# Designing a minibinder against ribonuclease VapC

A surface that mixes oily and charged groups poses a chemical problem: a binder must cover the nonpolar side chains while leaving the polar groups either wet or paired. Our site, on ribonuclease VapC from Micrococcales, is such a surface, made of a helix and its neighbouring loops.

Target sequence: MDYPVILLDTNVLIAPPAVWPAGAVLGSSIISLAELQHGIRSSASEEIRRNRVHRLAVWRELMDWILFDEHAAESYGELAARVKRLRPQHARSKDIMIAAQAHSLGIPLMTRNARDFEWVEDVVEILEAGD

Starting minibinder, 94 residues: MKKYSKEEEEVKKKIEKYDKEIEKIRKESKDNEELAEKVKKYLEKEGVEFKVKLMEEVIILILFLPEGNWLIVYVIDKEDNIKVIYIFPNIKIK

Modelled complex:
């Protein structure tokens, strides 16, 4: 009925594309929020910090943050085992957790680096953000 | 790649109009509270749907343009030039 939620990877929040799927309903991971908060506190200059604070405030007005719940944890177990089997120590834990959220919800994951998620593309729809 | 060039040009013209008026209001205002109040009145008169968030140092203003589902995000501060941070075509917000 309504358009499905699209889960945004952190790098999409940092550098949003000009083109979006028509009628996209956006969401992002609580883990991406944690990464953005870290980036604010780790900023190299006051100007960078202010821009990051402003950017985060905008995202808070536009979408909700998806929590890492029990179903996401079950998906994480499955995906982390896959990563260990296919690419020892290759994928970041944060990427696996975000992919697990998308997997558990059956929603697409949008990222600027689709290569980061090639290992999961058969079970999670990966959308590469366009320029 | 599909282009938004005509709609984008119309949005840019609206941005130019809003930029000029918001900048005028910024220069006339004593502080961010007055700036926010005057910008609200201007946008209400223009019939523009908007949201305003007053933060510690700045005003975040989100404009919802009807055709094309465009969102325009401004960061406004009495002591600094106005900035357009984002233009978002074709998304829905909650």
């Amino acid at each position: 009925m309504d358009y499905p939620v699209i889960l945004l990877d952190t790098n999409v929040l940092i550098a949003p594309p000009a083109v979006w799927p028509a009628g996209a309903v956006l969401g992002s991971s609580i883990i991406s929020l944690a990464e953005l908060q870290h980036g604010i506190r780790s900023s190299a200059s006051e100007e960078i910090r202010r821009n990051r604070v402003h950017r985060l405030a905008v995202w808070r007005e536009l979408m909700d943050w998806i929590l890492f719940d029990e179903h996401a944890a079950e998906s994480y177990g499955e995906l982390a085992a896959r990563v260990k089997r296919l690419r020892p120590q290759h994928a970041r834990s944060k990427d696996i957790m975000i992919a697990a959220q998308a997997h558990s919800l059956g929603i697409p994951l949008m990222t600027r680096n689709a290569r980061d998620f090639e290992w999961v593309e058969d079970v999670v729809e990966i959308l590469e953000a366009g320029d | 790649m599909k282009k938004y060039s005509k709609e984008e040009e119309e949005v840019k013209k609206k941005i130019e109009k809003y930029d000029k008026e918001i900048e005028k209001i910024r220069k006339e205002s004593k502080d961010n509270e007055e700036l926010a109040e005057k910008v609200k009145k201007y946008l209400e008169k223009e019939g523009v749907e908007f949201k305003v968030k007053l933060m510690e140092e700045v005003i975040i203003l989100i404009l919802f343009l009807p055709e094309g589902n465009w969102l325009i995000v401004y960061v406004i501060d009495k002591e600094d030039n106005i900035k357009v941070i984002y233009i978002f075509p074709n998304i829905k917000i909650k």

At the start, the binder lays its strands against the target helix that carries His54, Val58 and Leu62. Its fourth strand and tail reach the target loop around Trp20. All structures and outcomes here come from computation, and none has been measured in an experiment. Each variant is made from, and compared with, the best design so far, called the parent.

1. For L71Q, the predicted change in binding is a decrease. In the parent, Leu71 on the binder's third strand rests against target Leu62. Glutamine finds no lasting partner, and the salt bridge from binder Glu57 to target Arg50 disappears, as does the packing of binder Tyr86 against target Arg55. A polar amide is probably a poor neighbour for leucine's hydrocarbon surface. The edit is dropped.

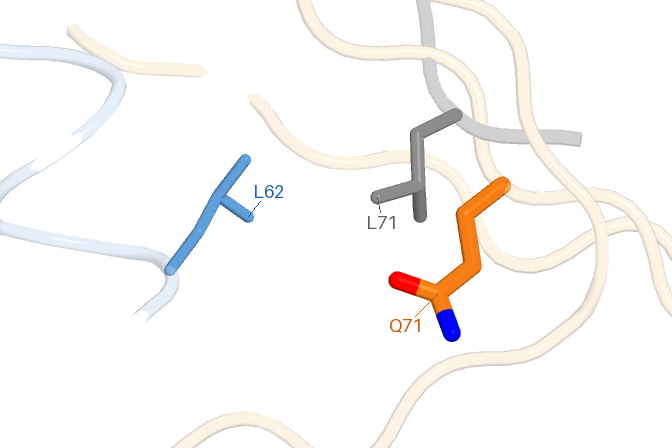
L71Q beside target Leu62, with the old side chain in gray, the new one in orange and target residues in blue. Dashes in these pictures mark polar contacts in a single prediction; the text counts only contacts that most of the models share.

2. Next comes Y86R, whose modelled binding is weaker than the parent's. Tyr86, on the binder's fourth strand, lies against target Pro16, Arg55 and Val58 and hydrogen-bonds to Arg55. The variant cannot be placed reliably, so its contacts are unknown. Plausibly, arginine gives up a flat packing surface while bringing positive charge close to another arginine.

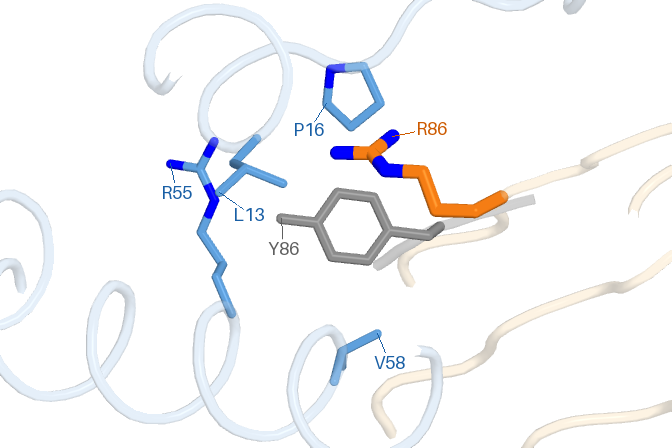
Y86R with target Leu13, Pro16, Arg55 and Val58.

3. If we introduce V75R, we see much looser predicted binding. Val75, on the binder's third strand, touches target His54, and no dependable arrangement emerges once it is replaced. A long, positive side chain may fit badly here, facing a helix that already carries several arginines.

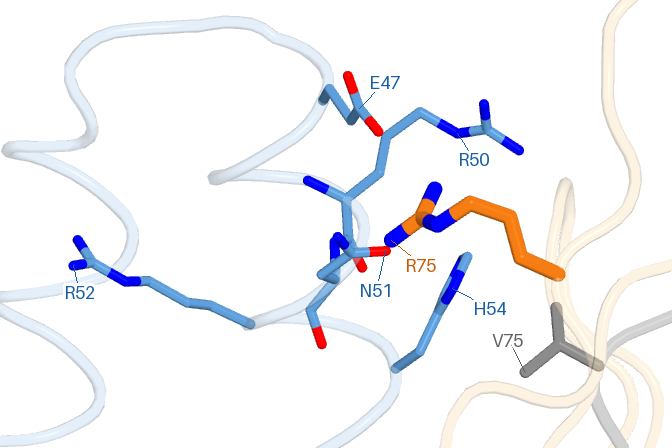
V75R laid onto the parent's pose, with target Glu47, Arg50, Asn51, Arg52 and His54.

4. With E57L, the design is expected to bind the target worse. Glu57, in a binder loop, forms a salt bridge with target Arg50, which leucine cannot do. The variant's position is uncertain, but losing a polar partner for this end of the helix is a reasonable explanation.

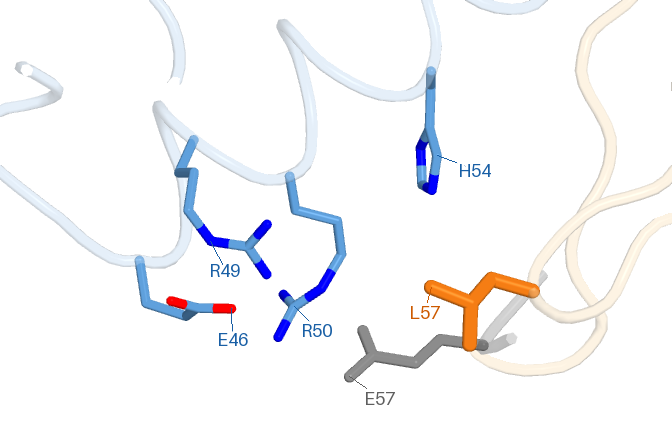
E57L with target Glu46, Arg49, Arg50 and His54.

5. In our calculations, N90V is predicted to weaken binding. Asn90 follows the binder's fourth strand, and its backbone hydrogen-bonds to that of target Gly23. Valine has the same backbone groups, so this contact alone does not explain the result, and there is no trustworthy model of the new complex. Asparagine may permit a local bend that branched valine resists.

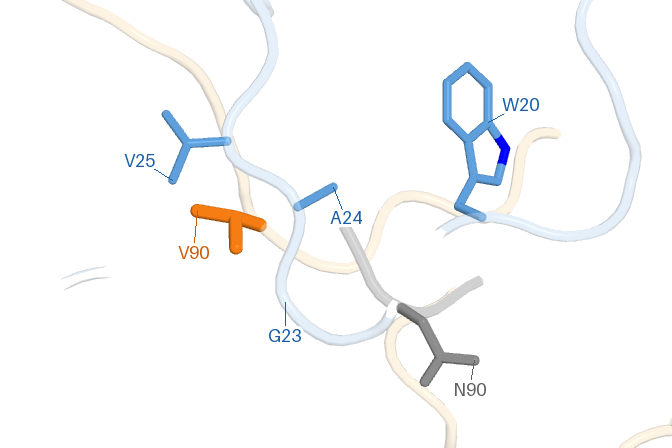
N90V laid onto the parent's pose, with target Trp20, Gly23, Ala24 and Val25.

6. For V73M, computed binding decreases. Val73, on the binder's third strand, meets target Val58. Methionine is also nonpolar, yet the variant settles into no clear pose. Shape may be the difficulty, since methionine is longer and more flexible, and less inclined than valine to form a strand.

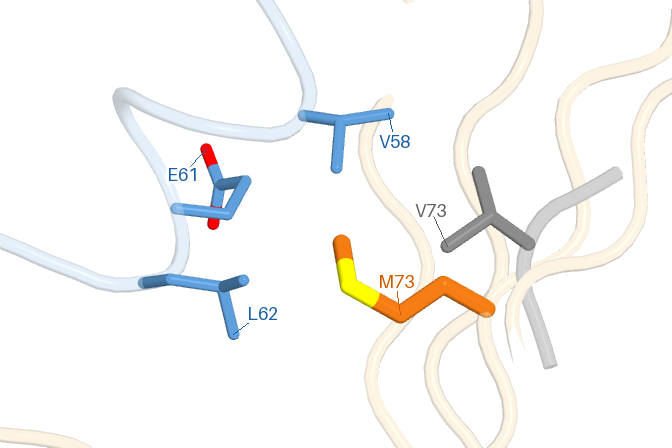
V73M with target Val58, Glu61 and Leu62.

7. Turning to I91Y, we find predicted binding weaker than the parent's. Ile91, in the binder's tail, leans on target Trp20. Where tyrosine would sit is unresolved. One possibility is that its hydroxyl ends up among nonpolar groups, stripped of water and without a hydrogen-bond partner.

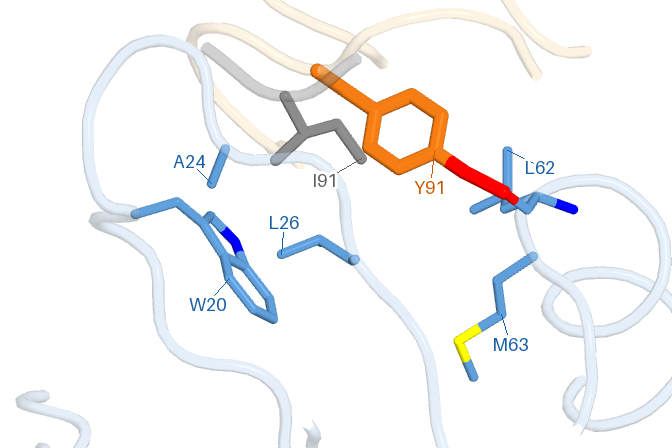
I91Y with target Trp20, Ala24, Leu26, Leu62 and Met63.

8. If we introduce K53R and F88I together, modelled binding loosens. Lys53, on the binder's first strand, pairs with target Glu61, while binder Phe88 on the fourth nestles among target Pro16, Trp20, Trp59 and Leu62. Arginine preserves the charge, whereas isoleucine removes a broad ring. It is tempting to blame the lost ring, but with two edits and no reliable pose we cannot separate their effects.

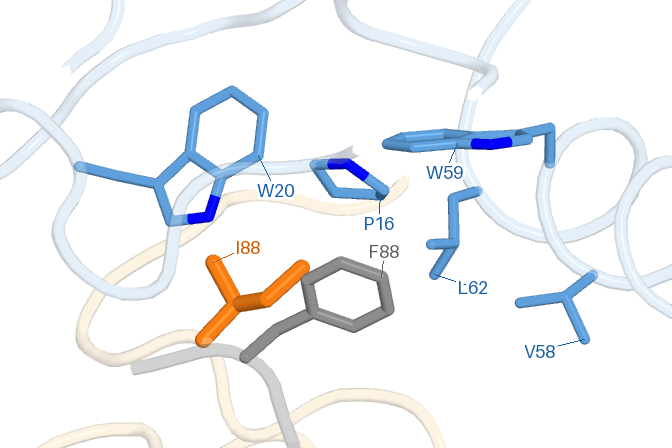
F88I with target Pro16, Trp20, Val58, Trp59 and Leu62.

9. As for K51A, it is expected to bind far worse. Lys51, on the binder's first strand, only grazes target Glu61, and the alanine variant has no well-defined placement. Lost charge attraction could contribute, but so faint a contact does not explain so large a drop. The starting design remains the parent.

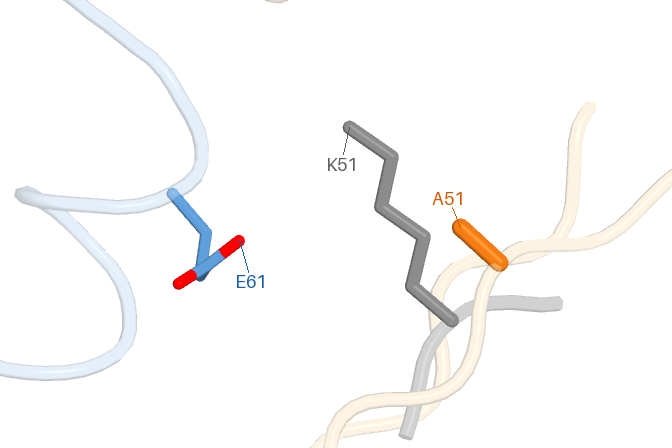
K51A with target Glu61.

10. P89K is predicted to strengthen binding greatly. Pro89, on the binder's fourth strand, sits against target Trp20, whereas Lys89 makes backbone-to-backbone hydrogen bonds with target Ala18 and Trp20. Proline lacks an amide hydrogen and restricts the chain, so the gain probably owes more to freeing the backbone than to lysine's charge. Binder Phe88 shifts from target Leu62 toward Pro17 and Ala18, and binder Ile62 picks up target Leu62. The salt bridge to target Arg50 and the backbone bond to target Gly23 are lost. This variant becomes the parent.

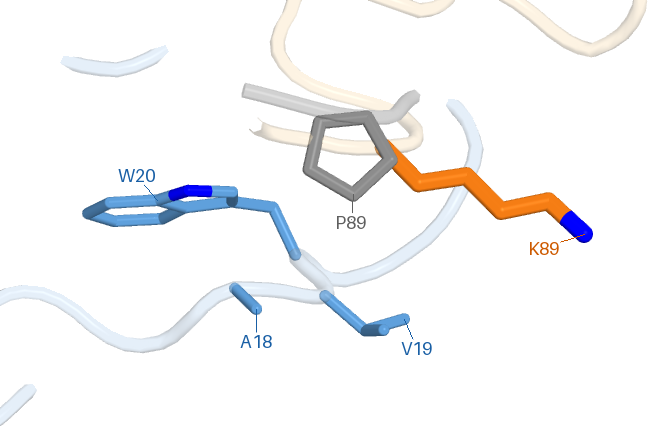
P89K with target Ala18, Val19 and Trp20.

11. For I62S, the prediction is a decrease in binding. Ile62, on the binder's second strand, covers target Glu61 and Leu62, and serine keeps neither contact. Binder Lys51 also loses a hydrogen bond to the backbone of target Glu61, although binder Lys92 gains contact with target Tyr3. Serine seems too small and polar for this patch, and the parent stands.

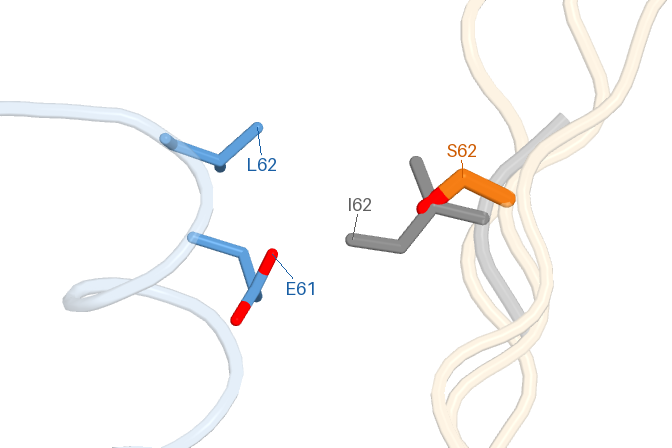
I62S with target Glu61 and Leu62.

12. The variant assessed next is E57D, and its computed binding is stronger than the parent's. By now binder Glu57 only brushes target Arg50. Aspartate, one methylene shorter, hydrogen-bonds to target His54 and packs against it, and binder Met55 also gains contact with that histidine. The shorter reach apparently places the acid better. E57D is carried forward with P89K.

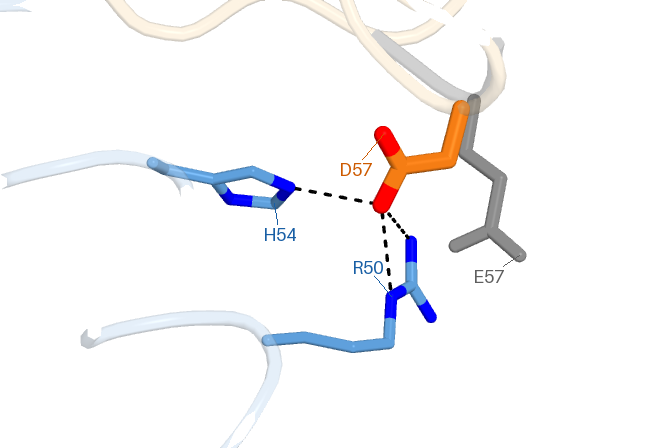
E57D with target Arg50 and His54.

13. If we introduce M55Y and I91F, we see tighter predicted binding. Binder Ile91 touches target Trp20 and Leu26; phenylalanine keeps both and adds Trp59, Leu62 and Met63. In the binder's loop, Met55 meets target His54 and Ala57, while Tyr55 keeps only Ala57. Other contacts shift too, with binder Lys51 trading its hydrogen bond to target Glu61 for a salt bridge. A ring without a hydroxyl may suit the nonpolar cluster, but neither edit is isolated here, and I91Y had a different parent. Both edits are kept.

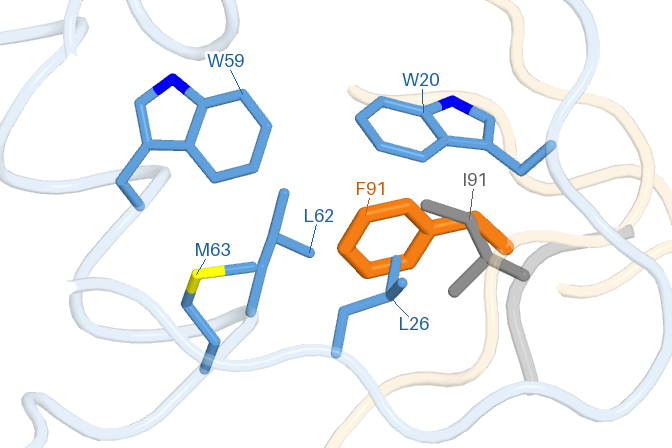
I91F with target Trp20, Leu26, Trp59, Leu62 and Met63.

14. Now take N90V on this parent: it is expected to bind far worse. Binder Asn90 here hydrogen-bonds to the backbone of target Trp20 and lies against Trp20 and Ala22. Valine holds no stable contact, and losses elsewhere include the salt bridge from binder Lys51 to target Glu61 and the hydrogen bond from binder Tyr86 to target Trp59. Both tests of N90V suggest that asparagine's polarity or backbone preferences help seat the tail. Asn90 stays.

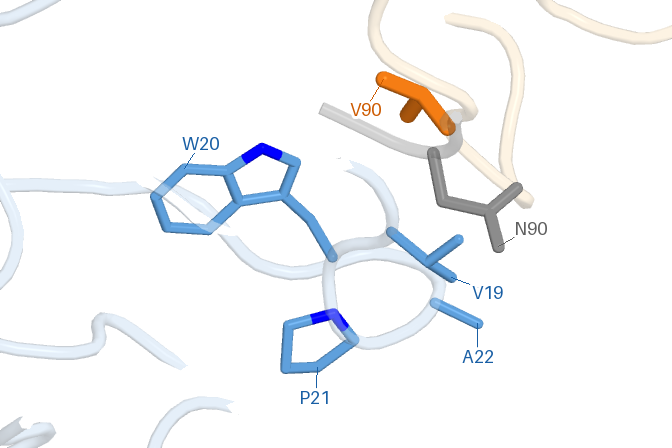
N90V with target Val19, Trp20, Pro21 and Ala22.

15. Together, D77E and Y86S are predicted to weaken binding greatly. At binder loop position 77, either acid pairs with target Arg50. Binder Ser86 retains a hydrogen bond to target Arg55, but loses tyrosine's packing against target Pro16, Val58 and Trp59 and its hydrogen bond to Trp59. The missing ring is a plausible cause, consistent with Y86R, though D77E may contribute. Neither edit is kept.

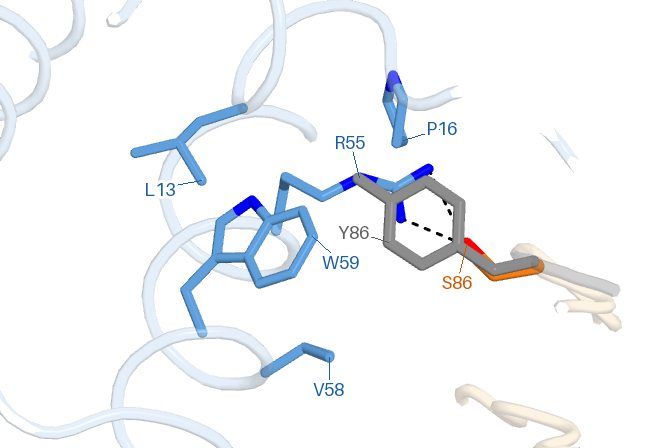
Y86S with target Leu13, Pro16, Arg55, Val58 and Trp59.

16. For F88Y with K94Y, the computed change in binding is a large decrease. Binder Phe88 touches target Pro16, Trp20 and Trp59, while tyrosine keeps only Pro16. The binder's terminal Lys94 contacts target Arg60 through Asp64, with backbone bonds and a salt bridge. Tyr94 moves to target Val5, Val25 and Ile66 and bonds to the backbone of Leu26. An awkward hydroxyl at position 88, a displaced tail, or both could be responsible. The parent is retained.

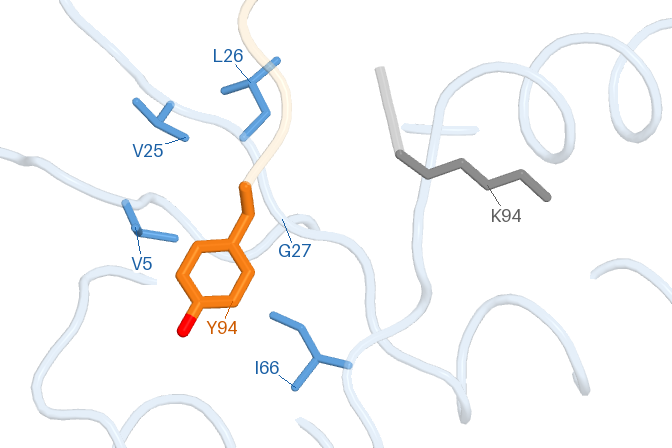
K94Y with target Val5, Val25, Leu26, Gly27 and Ile66, the parent binder laid onto the new pose.

The best design overall is variant 13, carrying M55Y, E57D, P89K and I91F. It is predicted to bind far better than the start, and its interface is modelled with confidence.

Final sequence: MKKYSKEEEEVKKKIEKYDKEIEKIRKESKDNEELAEKVKKYLEKEGVEFKVKLYEDVIILILFLPEGNWLIVYVIDKEDNIKVIYIFKNFKIK

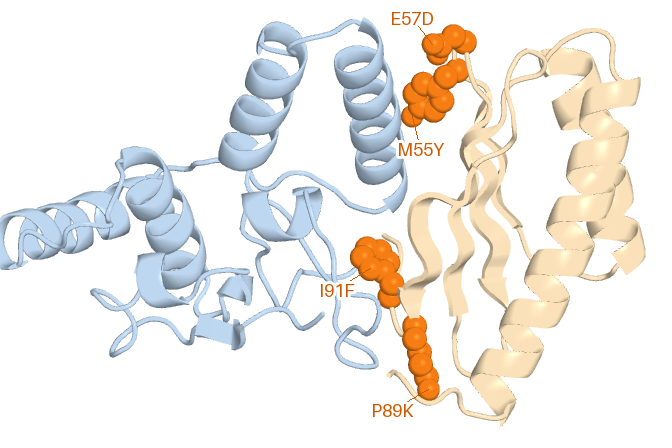
The final complex, with the target pale blue, the binder pale orange and side chains that differ from the start as orange spheres.

What this target wants, according to the predictions, is a nonpolar centre bordered by well-placed polar groups. They favor binder Tyr86, Phe88 and Phe91 around the target's Pro16, Trp20 and Trp59, with aliphatic side chains at binder positions 62, 71, 73 and 75 facing the helix. Along the target's Ala18 to Ala22 loop, they favor a backbone free to hydrogen-bond at binder position 89, followed by asparagine.

At the edges, the favored design matches charges. Binder Asp57, Asp77 and Asp80 meet target Arg50, with Asp57 also bonding to target His54. Binder Lys51 and Lys53 meet target Glu61, and binder Lys92 and Lys94 pair with target Asp2 and Asp64, respectively, though several of these pairs go untested individually. The predictions argue against binder proline at 89, valine at 90, polar replacements at 62 and 71, long side chains at 73 and 75, and removing the ring at 86 or the charge at 51 or 57. They also advise caution with tyrosine at 88 and 91.